Substitutions in an antibody Fv against a GIY-YIG nuclease family protein

The target is a GIY-YIG nuclease family protein from Fusobacteriaceae, possibly a single domain of it.

Target sequence: MESNLWYVYMLRCEDNSIYTGIAKNYEKRFKEHLDGVGAKYTKSRKPVKIEKIFQCFTRSEASKLEYKIKKLTKIKKEKLIFE

Starting Fv, numbered sequentially along each chain: VH: QVQLQQSDAELVKPGASVKISCKASGYTFTDYFMHWAKQKPEQGLEWIGYIDPKSGKTKYNEKFKGKATLTADKSSSTAYMQLNSLTSEDSAVYFCKRENGPHWGQGTTLTVSS VL: DIQMTQSPASLSVSVGETVTITCRASENILDVLAWYQQKQGKSPQLLVYAADSLLDGVPSRFSGSGSGTQYSLKINSLQSEDFGSYYCQHSLFIPYTFGGGTRLEIK

Structure prediction before any mutation:
């Protein structure tokens, strides 16, 4: 049974950077990133693990939050992850 | 339809412990974090913490560390909050709430009488 | 911790008037903010999520707005059933703090 939620997810990459994306199925999306078919960023910086997810009501909510998280400094992104 | 059914009101003595339950139905219990909140009479709401029912991982408001312990039983789709070393300051209504949704339990009133 | 400063603490108004309740966050909460209505003896009821998104089934006289650190809930043409308490809450960084609440009393 698949959830109707949208997620914002944050991935740790092998160079210690953080990638932010959205998906309905973040585990399937993580596997796509691992297989090199997820996004341009993660093709050159292999993801290591999912650090954080946010559960959102809609794709629009998830997209807006994704955009805002992407503009945060590394320090602020790390704070979101450590909670 | 999603429903969160909390356990009945409790009247307890200072120093005791209580375990409040929140039984979930109408959705996949392990897909959503479960939050807990406290509301004292004539005061606002305080967030206590959450549990991820899938992994058992918890996060707490620092104010409630040592006071509250959150657990979940996947087989019964039930979340629990244990409150320890009760004092009159713990008298309140306690709510469970599913993450990212409009769904709250009906509340459990705890009265700690001296 | 992010502090949520909600105002006014109480408000007495007549049916038909327009009410604005405000909430200020001590730091940017990225619009991860909800508004709740609570009747005496009941659980809170979600009105608005993500700062400005109205939950399905909530009357259109309710609206949320704001961004960053400043947020508002507006009730147009107040109805008698709108009496009660209102709370904002952010859910960006733990702890997920609530505003102090606004008690809305109808004259």
């Amino acid at each position: 049974m698949e959830s109707n939620l949208w997620y914002v997810y944050m991935l740790r990459c092998e160079d210690n950077s953080i990638y932010t994306g959205i998906a309905k199925n973040y585990e399937k999306r993580f596997k796509e990133h691992l297989d090199g078919v997820g996004a341009k960023y993660t093709k050159s910086r292999k993801p290591v693990k999912i650090e954080k997810i946010f559960q959102c009501f809609t794709r629009s909510e998830a997209s807006k939050l994704e955009y805002k998280i992407k503009k945060l400094t590394k320090i602020k992104k790390e704070k979101l992850i450590f909670e | 339809q999603v429903q969160l059914q909390q356990s009945d009101a409790e009247l307890v003595k200072p120093g005791a412990s209580v375990k409040i339950s929140c039984k979930a139905s109408g959705y996949t219990f392990t897909d959503y974090f479960m939050h807990w909140a406290k509301q004292k009479p004539e005061q606002g709401l305080e967030w206590i913490g959450y549990i991820d029912p899938k992994s058992g991982k918890t996060k707490y408001n620092e104010k409630f560390k040592g006071k509250a312990t959150l657990t979940a039983d996947k087989s019964s789709s039930t979340a629990y909050m244990q409150l320890n070393s009760l004092t009159s300051e713990d008298s309140a209504v306690y709510f469970c709430k599913r993450e990212n949704g409009p769904h709250w339990g009906q509340g459990t009133t705890l009265t700690v009488s001296s | 911790d992010i502090q949520m400063t909600q105002s006014p603490a109480s408000l007495s108004v007549s049916v038909g008037e327009t009410v604005t309740i405000t909430c200020r966050a001590s730091e940017n909460i990225l619009d991860v903010l909800a508004w709740y209505q609570q009747k005496q003896g009941k659980s809170p009821q979600l009105l608005v999520y993500a700062a400005d998104s109205l939950l399905d089934g909530v009357p259109s006289r309710f609206s949320g707005s704001g961004s960053g650190t400043q947020y508002s809930l507006k009730i147009n043409s107040l109805q008698s059933e709108d009496f009660g308490s209102y709370y904002c809450q952010h859910s960006l960084f733990i702890p997920y703090t609530f505003g102090g609440g606004t008690r809305l009393e109808i004259k």

All structures and effects here come from a prediction model, not from measurement, and real binding may differ.

If you make VL Y49M in this binder, predicted binding to the target drops sharply. The framework tyrosine lies against target F57 and E61. With methionine the model cannot place the Fv reliably, so there are no new contacts to compare. A flexible chain is probably a poor replacement for a flat ring beside F57. The starting Fv remains the working design.

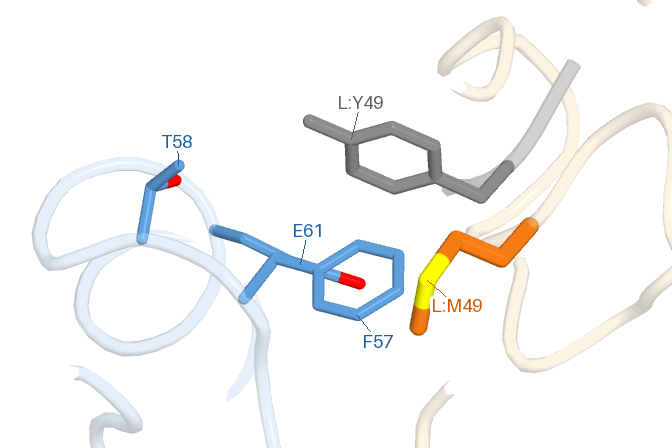
VL Y49M near target F57, T58 and E61, with the old side chain gray, the new one orange and target residues blue. Only one of the repeated predictions is pictured each time, with dashes for its possible hydrogen bonds; a bond that most other predictions lack is treated as absent in the text.

In this model, VH Y32F with VH N100K appears to leave the binder no better or worse at binding. In CDR-H1, F32 still touches target L5 but lacks the hydroxyl that bonded to S3. In CDR-H3, K100 keeps the asparagine's packing on target Q55, C56 and F57 and its hydrogen bond to the Q55 backbone. It gives up the bond to C56, reaches L5 and forms a salt bridge with E61. Gains and losses may cancel, and neither substitution is kept.

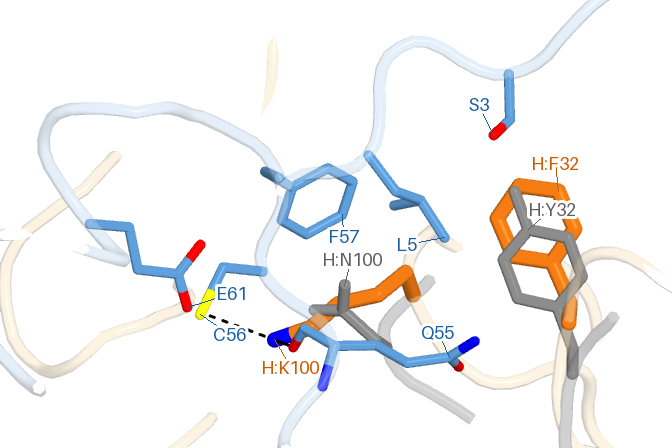
VH N100K and Y32F with target S3, L5, Q55, C56, F57 and E61.

VH N100F likely makes the binder a looser one than the working design, as modelled. Phenylalanine covers the same target residues, Q55, C56 and F57, but its ring cannot hydrogen bond to the backbone of Q55 and C56. Losing those bonds without a new partner plausibly explains the decline. The mutant is set aside.

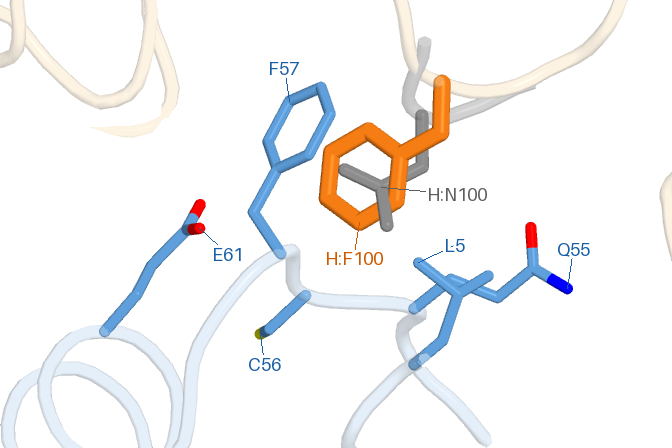
VH N100F with target L5, Q55, C56, F57 and E61.

On this prediction, VL F93P would make binding no different. The CDR-L3 phenylalanine rests on target K79 and L80 in a helix, while the smaller proline reaches only L80. An aromatic ring seems dispensable here, perhaps because nonpolar contact with L80 is enough. The working design stays as it is.

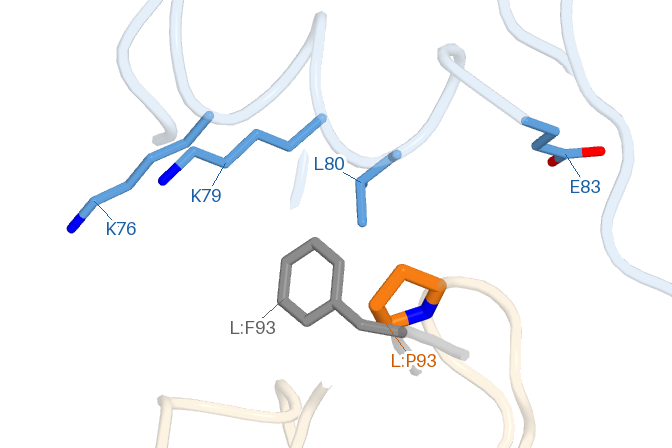
VL F93P with target K76, K79, L80 and E83.

Against the target, VH N100F with VL F93M makes for a better predicted binder. M93 keeps the packing on target K79 and L80, while F100 loses the asparagine's backbone bonds and touches only Q55. The pose shifts: VH Y50 gains a hydrogen bond to target E83 and the VL L92 backbone gains one to target K52, while VH D31 and E99 let go of Q55. Since N100F alone fared worse, the flexible methionine may permit a seating that suits the ring, but F93M is not tested by itself. Both enter the working design.

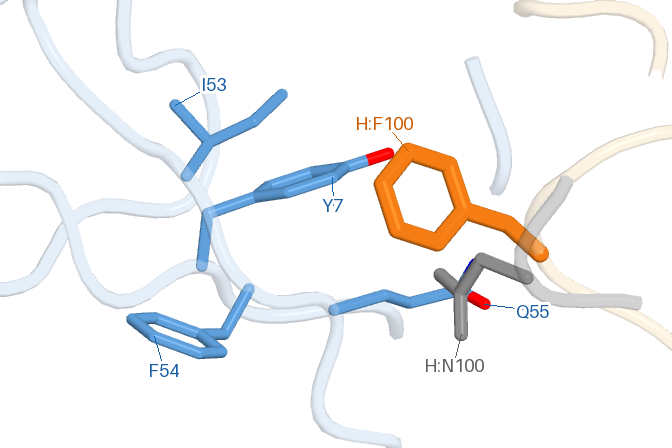
VH N100F with target Y7, I53, F54 and Q55, the old binder laid onto the new pose.

VL L55S yields a binder predicted to grip the target just as firmly as the working design. This CDR-L2 leucine touched target F57 at the start, but in the current pose neither it nor serine holds a lasting contact. There seems little to lose or gain, and leucine stays.

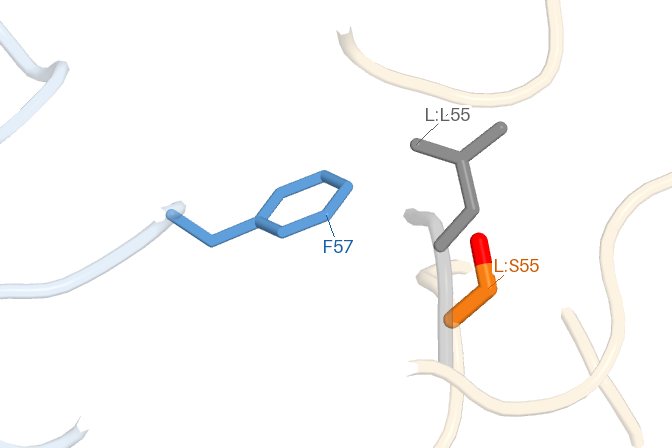
VL L55S with target F57.

If you make VH D31R, predicted binding goes up. The CDR-H1 aspartate only grazes target M1, and arginine brushes L5, Y7 and Q55. Elsewhere VH E99 regains target Q55 and VH F100 settles against F57, while VH Y50 and K59 lose hydrogen bonds to target E83. Arginine forms no salt bridge, so the benefit may come from its longer reach and a closer seating on the strand that carries Q55. R31 is carried forward.

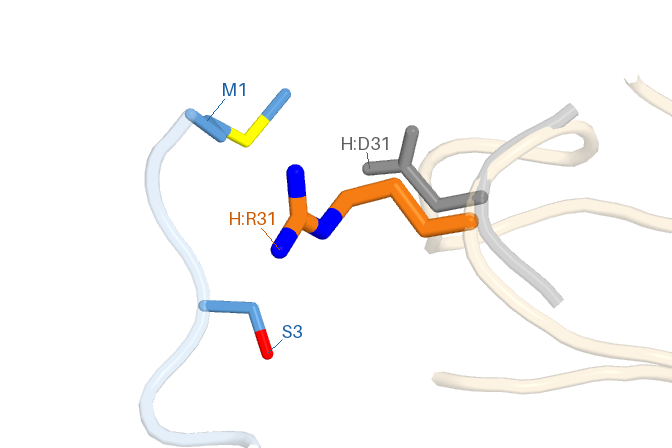
VH D31R with target M1 and S3, the old binder laid onto the new pose.

In this model, VH Y32Q with VH Y50K appears to leave the binder worse at binding. Q32 loses the ring's contact with target L5. In CDR-H2, where tyrosine had no stable partner, K50 forms a salt bridge with target E83, and VH K59 bonds to the E83 backbone again. However, VH K54 loses its salt bridge to target E27, and VH F100 leaves F57. The lost contacts may outweigh the new ones, though neither substitution can be blamed alone. Both are dropped.

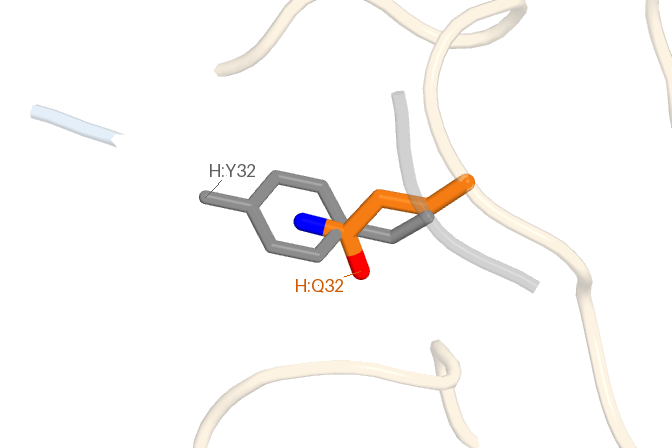
VH Y32Q, the old binder laid onto the new pose, with no target residue near enough to draw.

VL V32Q likely makes the binder looser than the working design in the prediction. Both side chains at this CDR-L1 position touch target L65, but the mutant loses the packing of VL L92 on target F54. A longer, polar amide probably fits this hydrophobic helix face less well and disturbs the neighboring loop. Valine stays.

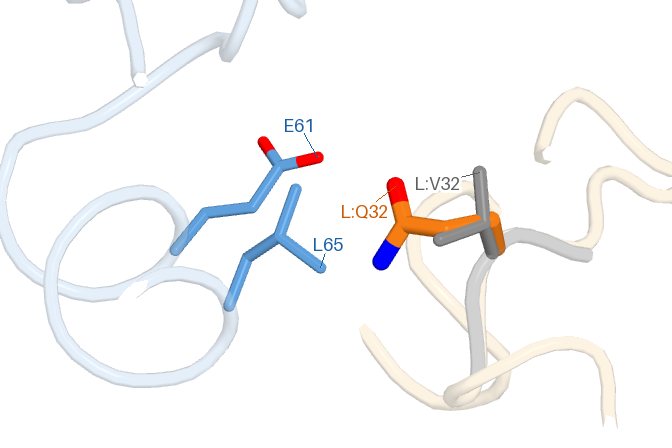
VL V32Q with target E61 and L65.

On this prediction, VH K59N would leave binding about the same. The CDR-H2 lysine only skims target E83, whereas asparagine packs and hydrogen bonds there. E83 is the last residue of the chain shown, and a bond to a probably mobile, exposed end may be worth little. The substitution is not kept.

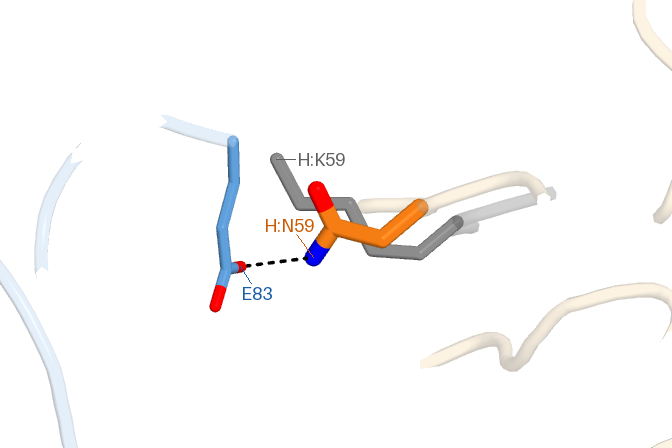
VH K59N with target E83.

Against the target, VH T28S makes for an essentially unchanged binder in the model. Neither residue keeps a regular target contact in this comparison, so removing a methyl group from this part of CDR-H1 has little to act on. Threonine stays.

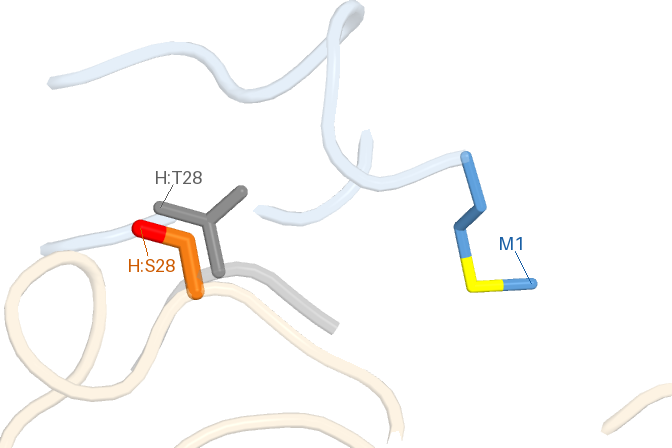
VH T28S with target M1.

VH G101S yields a binder expected to grip the target more firmly than the working design. The CDR-H3 glycine just grazes target F57, and serine has no persistent contact of its own. The gain appears elsewhere, as a hydrogen bond from the VH F33 backbone to target Q55. Serine allows fewer backbone conformations than glycine and may steady the loops, an indirect effect that the contacts cannot confirm. S101 joins the working design.

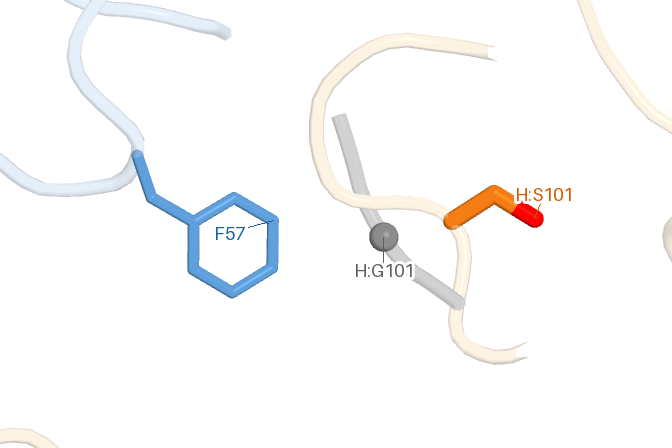
VH G101S with target F57.

If you make VH F33E, computed binding goes down. This CDR-H1 phenylalanine lies on target I53 and Q55 and bonds to Q55 through its backbone, and glutamate keeps none of that. The VH R31 backbone also loses its bond to Q55, although VH E99 gains one. A charged group is probably ill suited to covering the nonpolar I53. Phenylalanine stays.

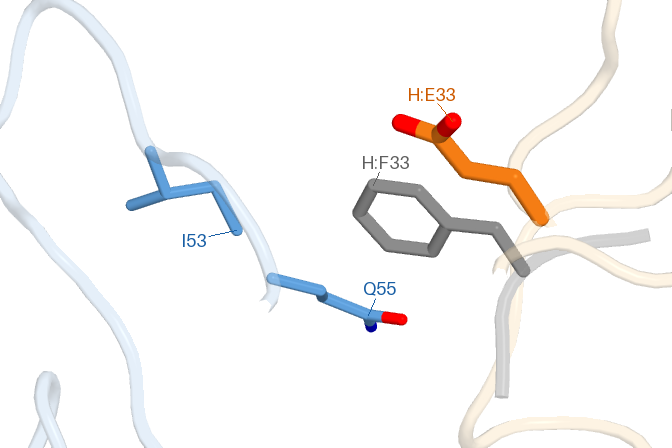
VH F33E with target I53 and Q55.

In this model, VH Y50G appears to leave the binder better at binding. Neither tyrosine nor glycine has a sustained target contact at this stage, so the contacts do not explain the gain. Removing the bulky ring might give nearby loops room to settle. G50 is carried forward.

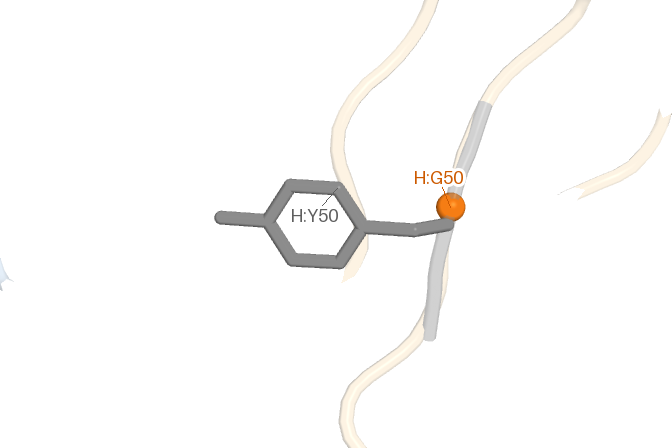
VH Y50G, with no target residue within drawing range.

VH D52G with VL S91G likely makes the binder neither tighter nor looser, as modelled. VH D52 in CDR-H2 has only a glancing contact with target Y26, which glycine loses. In CDR-L3, serine and glycine alike just brush target F54. Both side chains seem marginal to the interface, and the mutant is not kept.

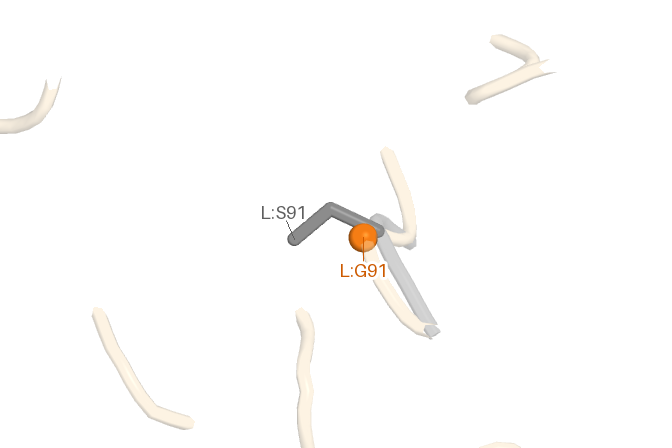
VL S91G, with no target residue close enough to show.

On this prediction, VH Y27K would make binding no different. The CDR-H1 tyrosine grazes target E2, and lysine grazes M1 instead. VH T28 loses its hydrogen bonds to E2 and VL L55 comes off target F57, contacts the working design has by now acquired. Their loss at no evident cost suggests they are peripheral. Tyrosine stays.

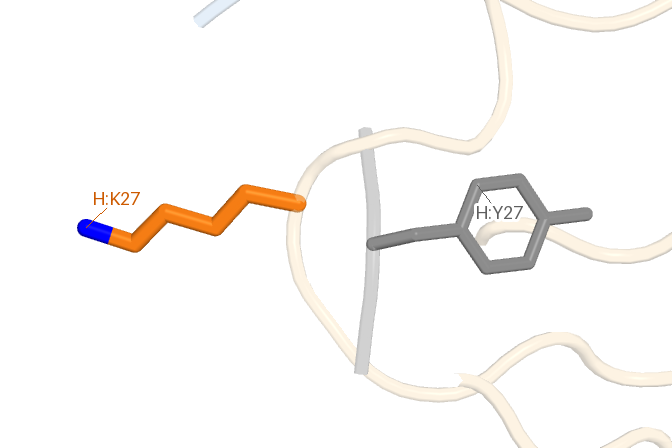
VH Y27K, the old binder laid onto the new pose, with no target residue nearby to draw.

The best design overall carries VH D31R, Y50G, N100F and G101S with VL F93M. It is predicted to bind far better than the starting Fv, and its interface is modelled with confidence.

Final design: VH: QVQLQQSDAELVKPGASVKISCKASGYTFTRYFMHWAKQKPEQGLEWIGGIDPKSGKTKYNEKFKGKATLTADKSSSTAYMQLNSLTSEDSAVYFCKREFSPHWGQGTTLTVSS VL: DIQMTQSPASLSVSVGETVTITCRASENILDVLAWYQQKQGKSPQLLVYAADSLLDGVPSRFSGSGSGTQYSLKINSLQSEDFGSYYCQHSLMIPYTFGGGTRLEIK

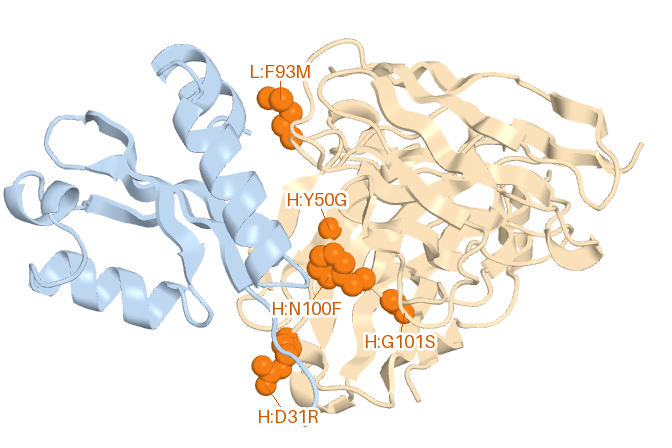
The whole final complex, target pale blue and binder pale orange, with side chains that differ from the start as orange spheres.

The predictions favor aromatic cover over the target stretch from I53 to F57 and the nearby L5. VH F33 lies on I53 and Q55, VH Y32 on L5, and VL Y49 on F57 and E61, while the backbones of VH R31 and F33 bond to Q55. VH F100 spans L5, Q55, C56 and F57, but it is favored only in combination with VL M93. On the target's helices the model favors nonpolar side chains: VL V32 and L30 at L65, and VL L92 and M93 at L80.

Salt bridges complete the modelled interface, from VL D31 to target K68, VL E27 to target K79, VH K54 to target E27 and VH K59 to target E83, though their individual worth is not established. Away from direct contact, the predictions prefer glycine at VH 50 and serine at VH 101. They argue most strongly against replacing the VL Y49 ring with methionine, and also against a charge at VH 33 or a long polar side chain at VL 32. Extra polar bonds to the target's ends, at E2 or E83, bring no clear predicted benefit of their own.